A lysine on one helix of 6-carboxy-5,6,7,8-tetrahydropterin synthase, from an Armatimonadota bacterium, marked the site studied here: both CDR1 and CDR2 of the starting nanobody met it, while CDR3 lay farther along the helix. All structures and binding outcomes described below were computed predictions, not measurements.

Target sequence: MYEIAIEDTFDAAHCLRDYEGSCSNLHGHTYRVRAAFRFRSLADSGLAFDFKKAKDLLKSILDHLDHKYINELSEFSIQNPSAENIARHIFDRIKDQVEQVYSVSVWETPTSCATYFEED

Starting nanobody: QVQLVESGGGLVQPGGSLRLSCAASGSTDSIISIGWYRQAPGEQRESVASMPFDVLPKYADSVKGRFTISRDNAKNTVALQMNSLKPEDTAVYYCHAFAVLDRKEYHYWGQGTQVTVSS

The two are predicted to dock like this:
Amino acid sequence: MYEIAIEDTFDAAHCLRDYEGSCSNLHGHTYRVRAAFRFRSLADSGLAFDFKKAKDLLKSILDHLDHKYINELSEFSIQNPSAENIARHIFDRIKDQVEQVYSVSVWETPTSCATYFEED
Amino acid sequence: QVQLVESGGGLVQPGGSLRLSCAASGSTDSIISIGWYRQAPGEQRESVASMPFDVLPKYADSVKGRFTISRDNAKNTVALQMNSLKPEDTAVYYCHAFAVLDRKEYHYWGQGTQVTVSS
């Protein structure tokens, strides 16, 4: 079993609806994102997956979120744009194109991370 | 832009085989995943098989063990080998490419090729 991971960042604003605390007010983050992929075998090239193509895919997904007020996006019109829900959203977008995605981790701060993953 | 051209459809008896081919041209370096969809009359278009670049293919449960997607060493042609065909495999089969270019996502479709499995 092989795992490869890539990272990127995006900047966005959000608030948590119906939440008690400072996060209920509009605020921004530089989000750090890691996507990890798992493979049982390598291609004939000796590679599991092209890092450039993986980075291009992640970047296109993050570009949809970057410099946005995330609460206004349709996918967050009902659910709060928490780090957990953002992680799952990114995971699902990757999963649609590359089934081998294993996890997506999202940092709102350098020390706070939420990860969404599927073992199958 | 990416252009996709399918070939290989036709009429076959149950239990028979067909091989579909899809040639991709244009901005093919931008392709993240390429594969096959099908649409039966009155149904939604569904994924059959897909192949991210240099990665093991994904198959719909209904075709696992019977269909095999493969890619030519030139990396611009994708084939679908369909074995043990059943009447429920009757559909128009479309080649599909998902691509990312200049941070934007694109979906490209071929014209479709008819596969008919007649009992």

Numbering runs sequentially along each chain, without an antibody scheme. Each trial altered the best binder so far, termed the reference, and was compared with it.

## Trial 1: position 54

Replacing D with L at position 54 was predicted to be tolerated, leaving binding about the same. Neither side chain held a steady contact with the target from this CDR2 position, which probably explains the indifference. The starting design remained the reference.

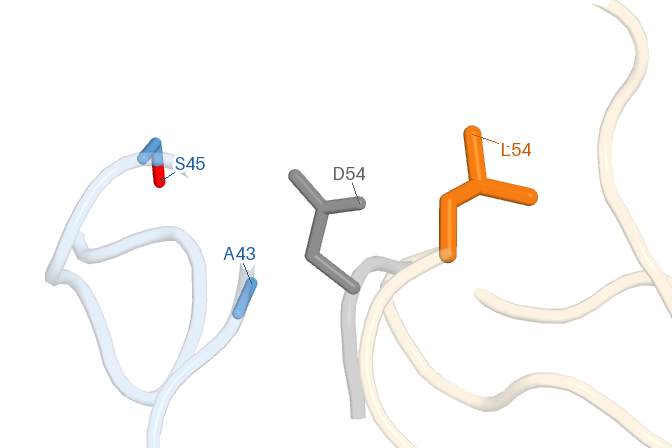
D to L at position 54 near target A43 and S45, with the old side chain gray, the new one orange and target residues blue. The close-ups each come from a single predicted structure, whose polar contacts are dashed; the text counts only contacts that most of the models share.

## Trial 2: position 100

V to H at position 100 was predicted to impair binding and was discarded. The CDR3 valine had rested against target D56 and S60, whereas the variant could not be placed reliably. A larger, polar ring may fit poorly against this helix.

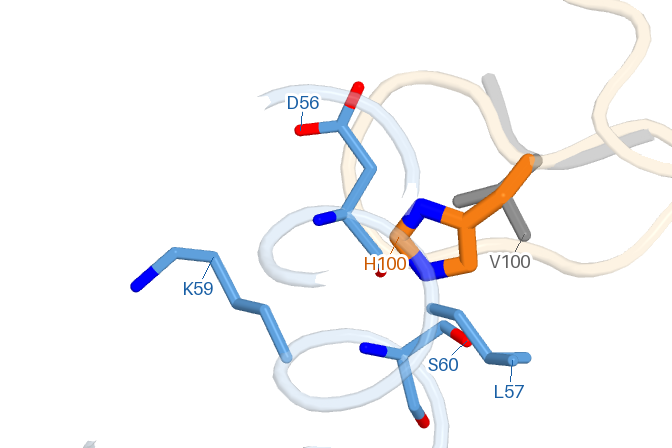
V to H at position 100, overlaid on the reference pose beside target D56, L57, K59 and S60.

## Trial 3: positions 57 and 107

Together, P to L at position 57 and H to N at position 107 were predicted to improve binding greatly. The proline had made no lasting contact, but the leucine lay against target A43 and formed a backbone hydrogen bond to target Q100. Position 107 gave up a marginal contact with target Q97. Elsewhere, binder I32 and F53 both reached target L57, and F53 also met target F37.

Removing proline frees a backbone amide and may have let CDR2 settle, although neither replacement was tested alone. Both entered the reference.

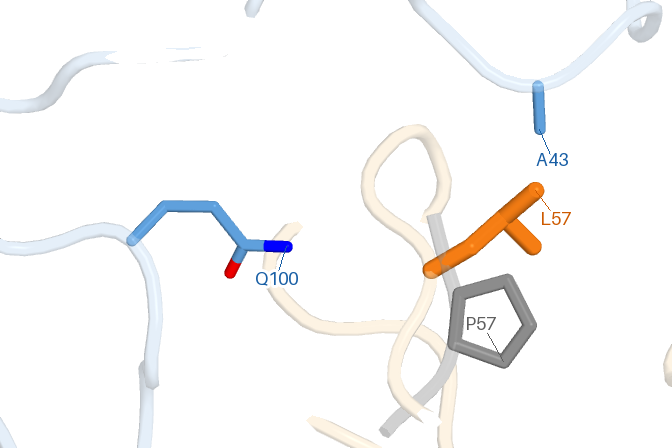
P to L at position 57, with target A43 and Q100.

## Trial 4: positions 31 and 100

I to N at position 31, paired with V to I at position 100, was predicted to be severely damaging. Binder I31 had formed a backbone hydrogen bond to target K53, and V100 had touched target D56 and S60. The rejected variant had no dependable pose, so its contacts could not explain the loss.

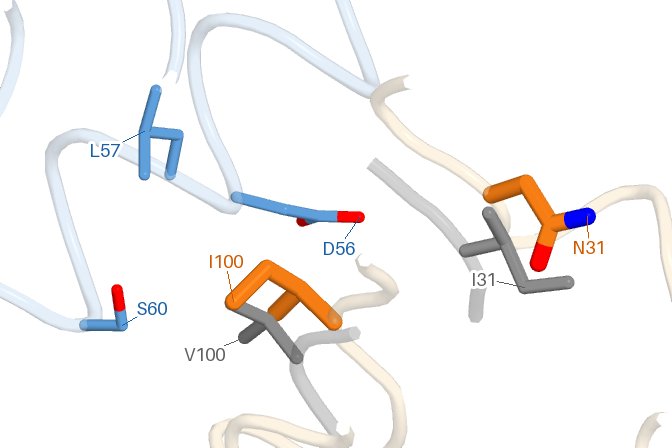
V to I at position 100 and I to N at position 31, with target D56, L57 and S60.

## Trial 5: position 53

The single replacement of F with Y at position 53 was predicted to impair binding sharply and was not kept. The phenylalanine had occupied a pocket formed by target F37, F49, K53, A54, L57 and V98. Tyrosine touched only target A43 and F49, and binder I32 lost target L57. The largely nonpolar pocket probably could not accommodate the added hydroxyl.

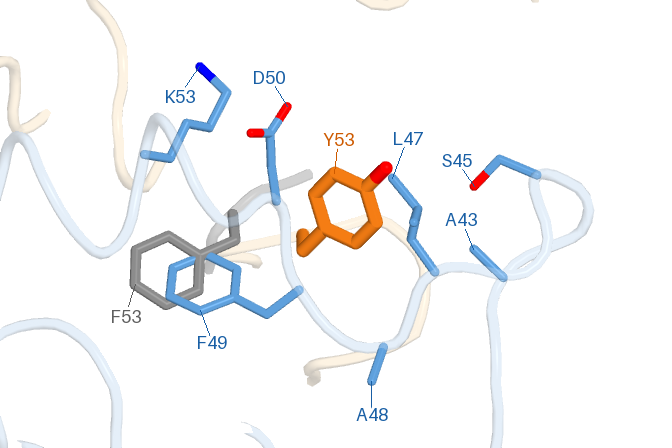
F to Y at position 53, with target A43, F49, D50 and K53.

## Trial 6: positions 32 and 103

Combining I to D at position 32 with R to Y at position 103 was predicted to be highly damaging. Binder I32 had leaned on target K53 and L57, while R103 had formed a salt bridge with target D63. No reliable pose emerged. Either a charge in a hydrophobic contact or the missing ion pair could have been responsible, and neither replacement was retained.

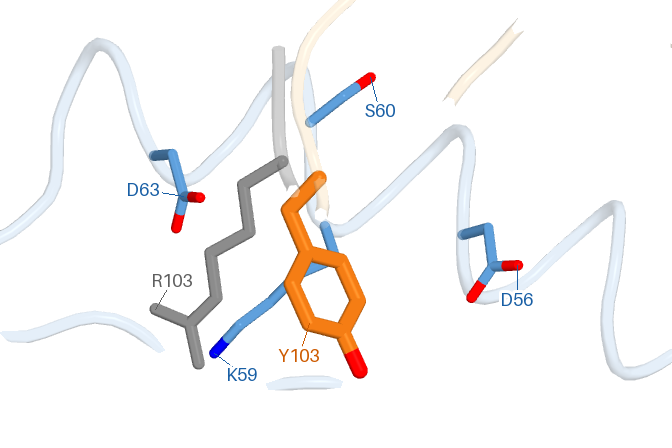
R to Y at position 103, with target D56, K59, S60 and D63.

## Trial 7: positions 54 and 98

D to G at position 54 and F to L at position 98 were jointly predicted to be advantageous, and the variant became the reference. The aspartate had by now acquired a salt bridge with target K53, but also sat near the like charge of target D50. Glycine shed both interactions and only grazed K53. The leucine kept the phenylalanine's contact with target Q97 but not with target L57, and binder K104 gained a salt bridge to target D63. Relieved repulsion and the new ion pair may have outweighed the losses, though the contribution of each replacement was unresolved.

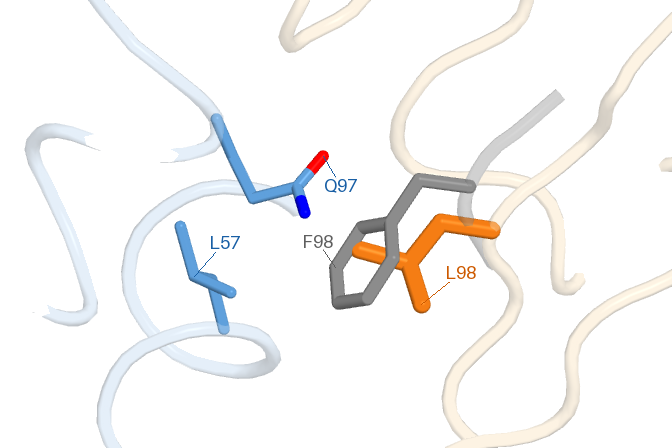
F to L at position 98, with target L57 and Q97.

## Trial 8: positions 52 and 103

With P to V at position 52 and R to Y at position 103, binding was predicted to be impaired, so the reference stood. Valine preserved the proline's contact with target V98. Tyrosine lay against target K59 and D63 but could not reproduce the arginine's salt bridges to target D63 and D66, a plausible cost within this pair.

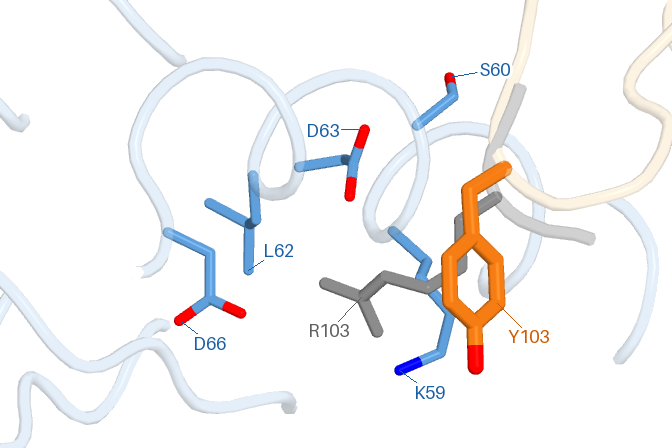
R to Y at position 103, with target K59, D63 and D66.

## Trial 9: positions 53 and 55

F to Y at position 53, now with V to A at position 55, was predicted to impair binding severely and was set aside. Binder V55 had covered target L42 and L47 while sharing a main-chain hydrogen bond with target A43. The variant's placement was uncertain. Because the tyrosine had been very damaging alone, the effect of alanine could not be judged.

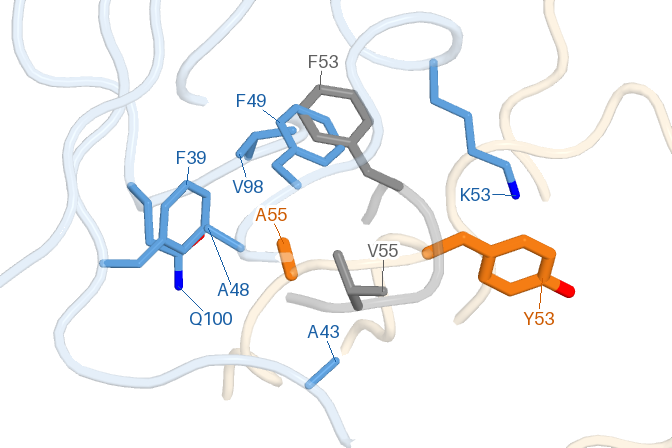
F to Y at position 53 and V to A at position 55, with target A43, F49, K53 and V98.

## Trial 10: positions 52 and 53

The pairing of P to G at position 52 with F to L at position 53 was predicted to be strongly damaging. Glycine lost target V98. Leucine retained most of the pocket, except target L57, and added a main-chain hydrogen bond with target D50. Binder V55 gained nonpolar contacts, but K58 lost its hydrogen bond to target D96 and K104 its salt bridge to target D63. A more flexible loop with a smaller anchor may have seated differently. The pair was dropped.

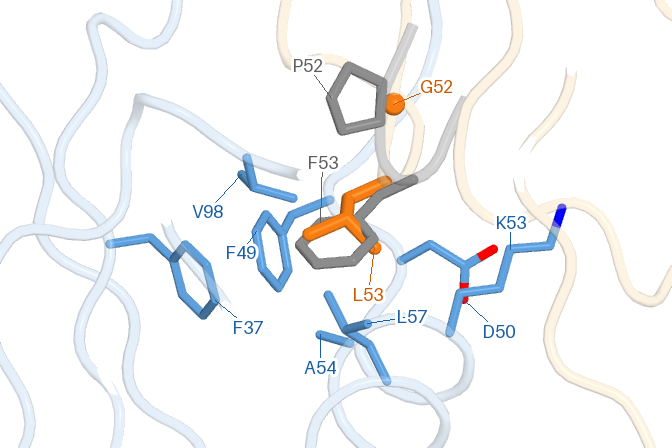
F to L at position 53 and P to G at position 52, with target F37, F49, D50, L57 and V98.

## Trial 11: position 105

Replacing E with Q at position 105 was predicted to improve binding, and the change was carried forward. Both residues lay against target S60 and hydrogen-bonded to it, so the contacts alone did not explain the gain. A neutral amide may be better suited than a carboxylate to a target helix bearing D56 and D63.

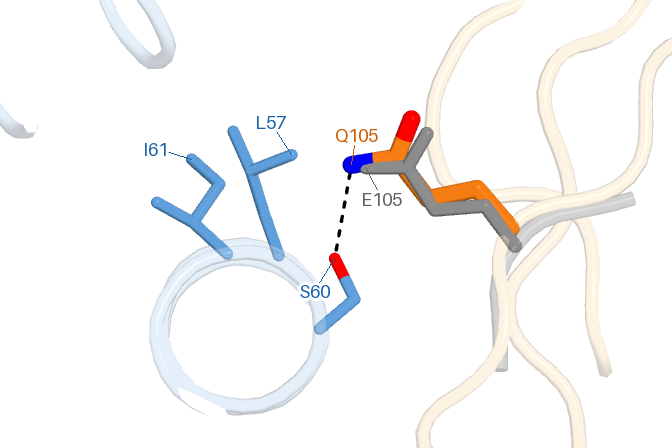
E to Q at position 105, with target L57, S60 and I61.

## Trial 12: position 53

On its own, F to L at position 53 was predicted to impair binding and was not adopted. Leucine again bonded to the backbone of target D50, but missed target F37 and L57. Binder P52 lost target V98, and V55 lost target L42 and A43. The aromatic ring appeared to fill the pocket more completely and help position its neighbours.

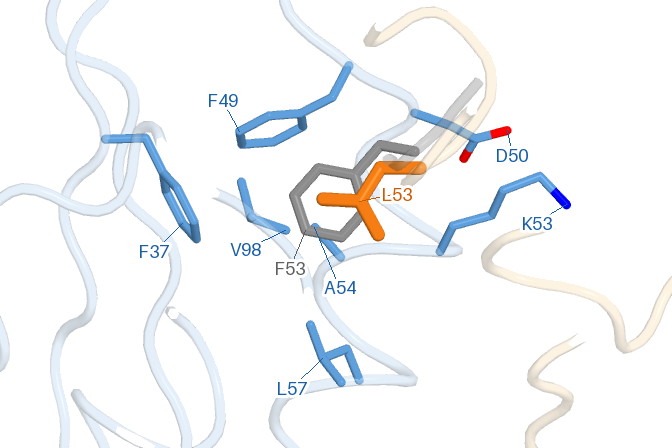
F to L at position 53, with target F37, F49, D50 and L57.

## Trial 13: positions 52 and 105

P to Y at position 52 with Q to A at position 105 was predicted to be very damaging, leaving the reference unchanged. Tyrosine reached target F39 and Q100 as well as V98, but alanine could not hydrogen-bond to target S60. The bonds from binder K58 to target D96 and from K104 to target D63 also disappeared. Added packing apparently did not compensate for these polar losses.

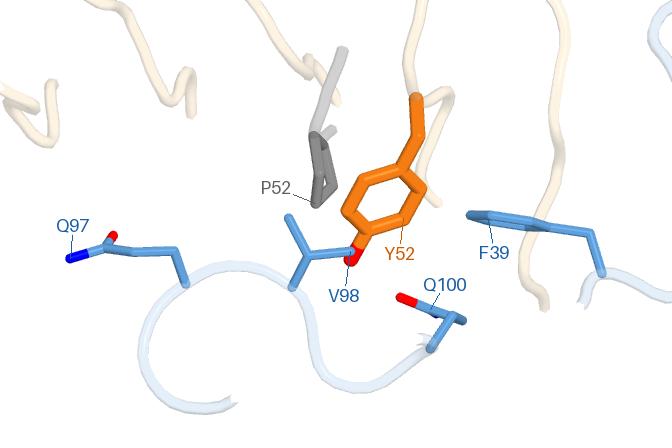
P to Y at position 52, with target F39, V98 and Q100.

## Trial 14: positions 56 and 98

Introducing L to D at position 56 and L to N at position 98 was predicted to impair binding greatly. Aspartate hydrogen-bonded to target S41 and Q100 but gave up target F39, while asparagine stayed against target Q97. The pose shifted, and binder F53 lost target F37 and L57. The polar pair, which was discarded, may have loosened the hydrophobic centre of the interface.

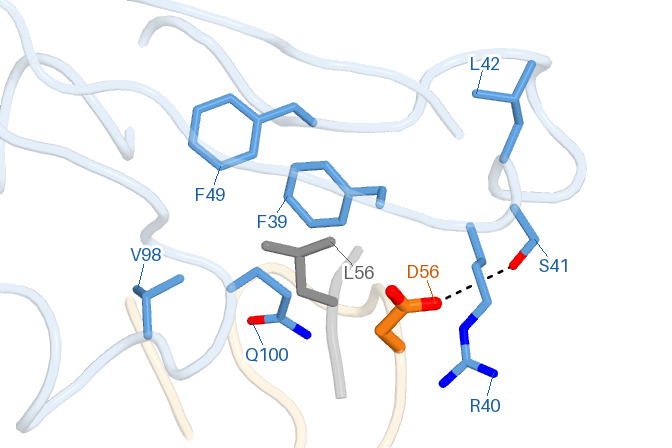
L to D at position 56, with target F39, S41 and Q100.

## Trial 15: positions 31 and 56

I to L at position 31 and L to I at position 56 were together predicted to be severely damaging and were not kept. Position 31 preserved its backbone hydrogen bond to target K53. Position 56 still touched target F39 but exchanged target Q100 for F49, while binder P52, F53 and V55 lost target V98, F37 and L42, respectively. Branching nearer the backbone may have disturbed CDR2, although a cost at position 31 could not be excluded.

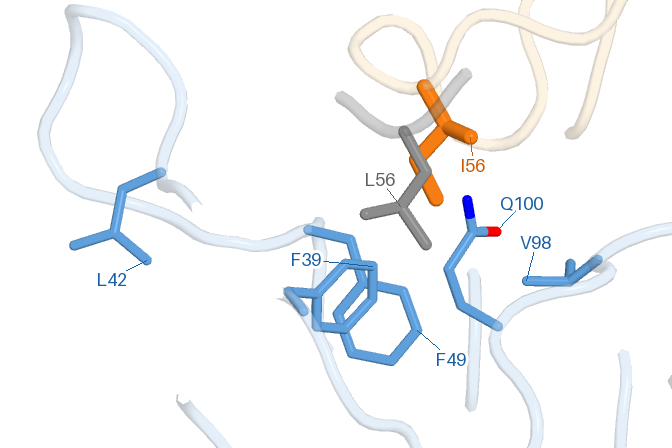
L to I at position 56, with target F39, F49 and Q100.

## Trial 16: positions 29 and 52

D to L at position 29, combined with P to Y at position 52, was predicted to impair binding markedly, and the reference was retained. Position 29 lost its faint contact with target K53, and tyrosine met target V98 and Q100. Binder K58 traded its hydrogen bond to target D96 for a salt bridge with target E99. That hydrogen bond had also vanished in trial 13, suggesting, without proving, that bulk at position 52 displaced the loop.

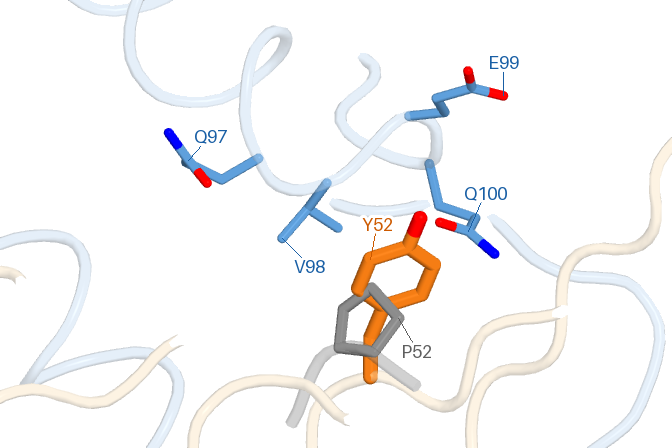
P to Y at position 52, with target V98, E99 and Q100.

## Trial 17: positions 100 and 103

V to Q at position 100 with R to H at position 103 was predicted to be highly damaging and was rejected. The nanobody took a different pose, in which glutamine hydrogen-bonded to target E72 and histidine merely brushed it. The former contacts of these positions with target D56, K59, S60 and D63 were gone, suggesting that they had helped hold CDR3 on the helix.

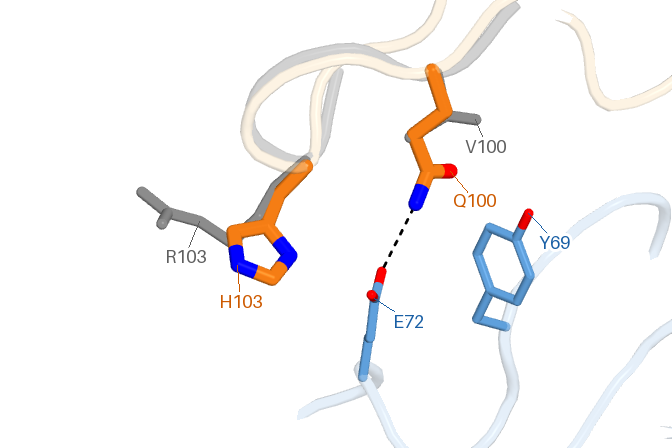
V to Q at position 100 and R to H at position 103, with the old binder overlaid on the new pose near target Y69 and E72.

## The final design and its site

The best design was that of trial 11, predicted to bind far better than the start. It carried D to G at position 54, P to L at 57, F to L at 98, E to Q at 105 and H to N at 107.

Final nanobody: QVQLVESGGGLVQPGGSLRLSCAASGSTDSIISIGWYRQAPGEQRESVASMPFGVLLKYADSVKGRFTISRDNAKNTVALQMNSLKPEDTAVYYCHALAVLDRKQYNYWGQGTQVTVSS

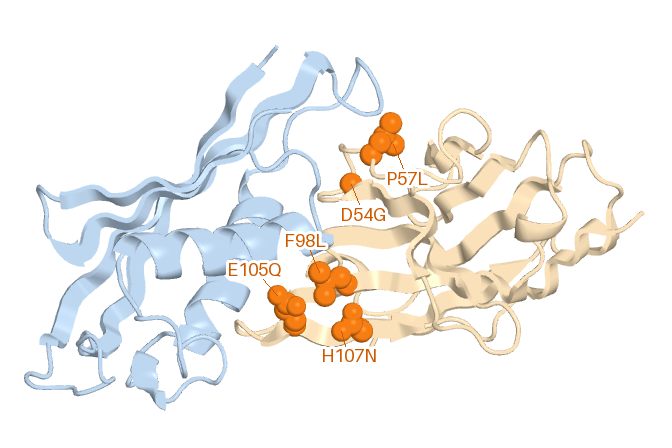
The whole final complex, with the target pale blue, the binder pale orange and side chains differing from the start as orange spheres.

The predictions favored a hydrophobic CDR2 centred on binder F53, in the pocket lined by target F37, F49, L57 and V98. Around it, they favored proline at 52, valine at 55 and leucines at 56 and 57, with backbone hydrogen bonds to target A43 and Q100, and binder K58 reaching the backbone of target D96. In CDR1, I31 and I32 held target K53. Along the target helix, the preferred CDR3 placed a small nonpolar V100 against D56 and S60, a neutral Q105 at S60, and positive R103 and K104 at D63.

Tyrosine or leucine at binder position 53 and histidine at 100 were individually disfavored. On the weaker evidence of paired replacements, the predictions also argued against replacing P52 or R103, putting acids at 32 or 56, and assuming that similar aliphatic side chains were interchangeable at 31, 56 and 100.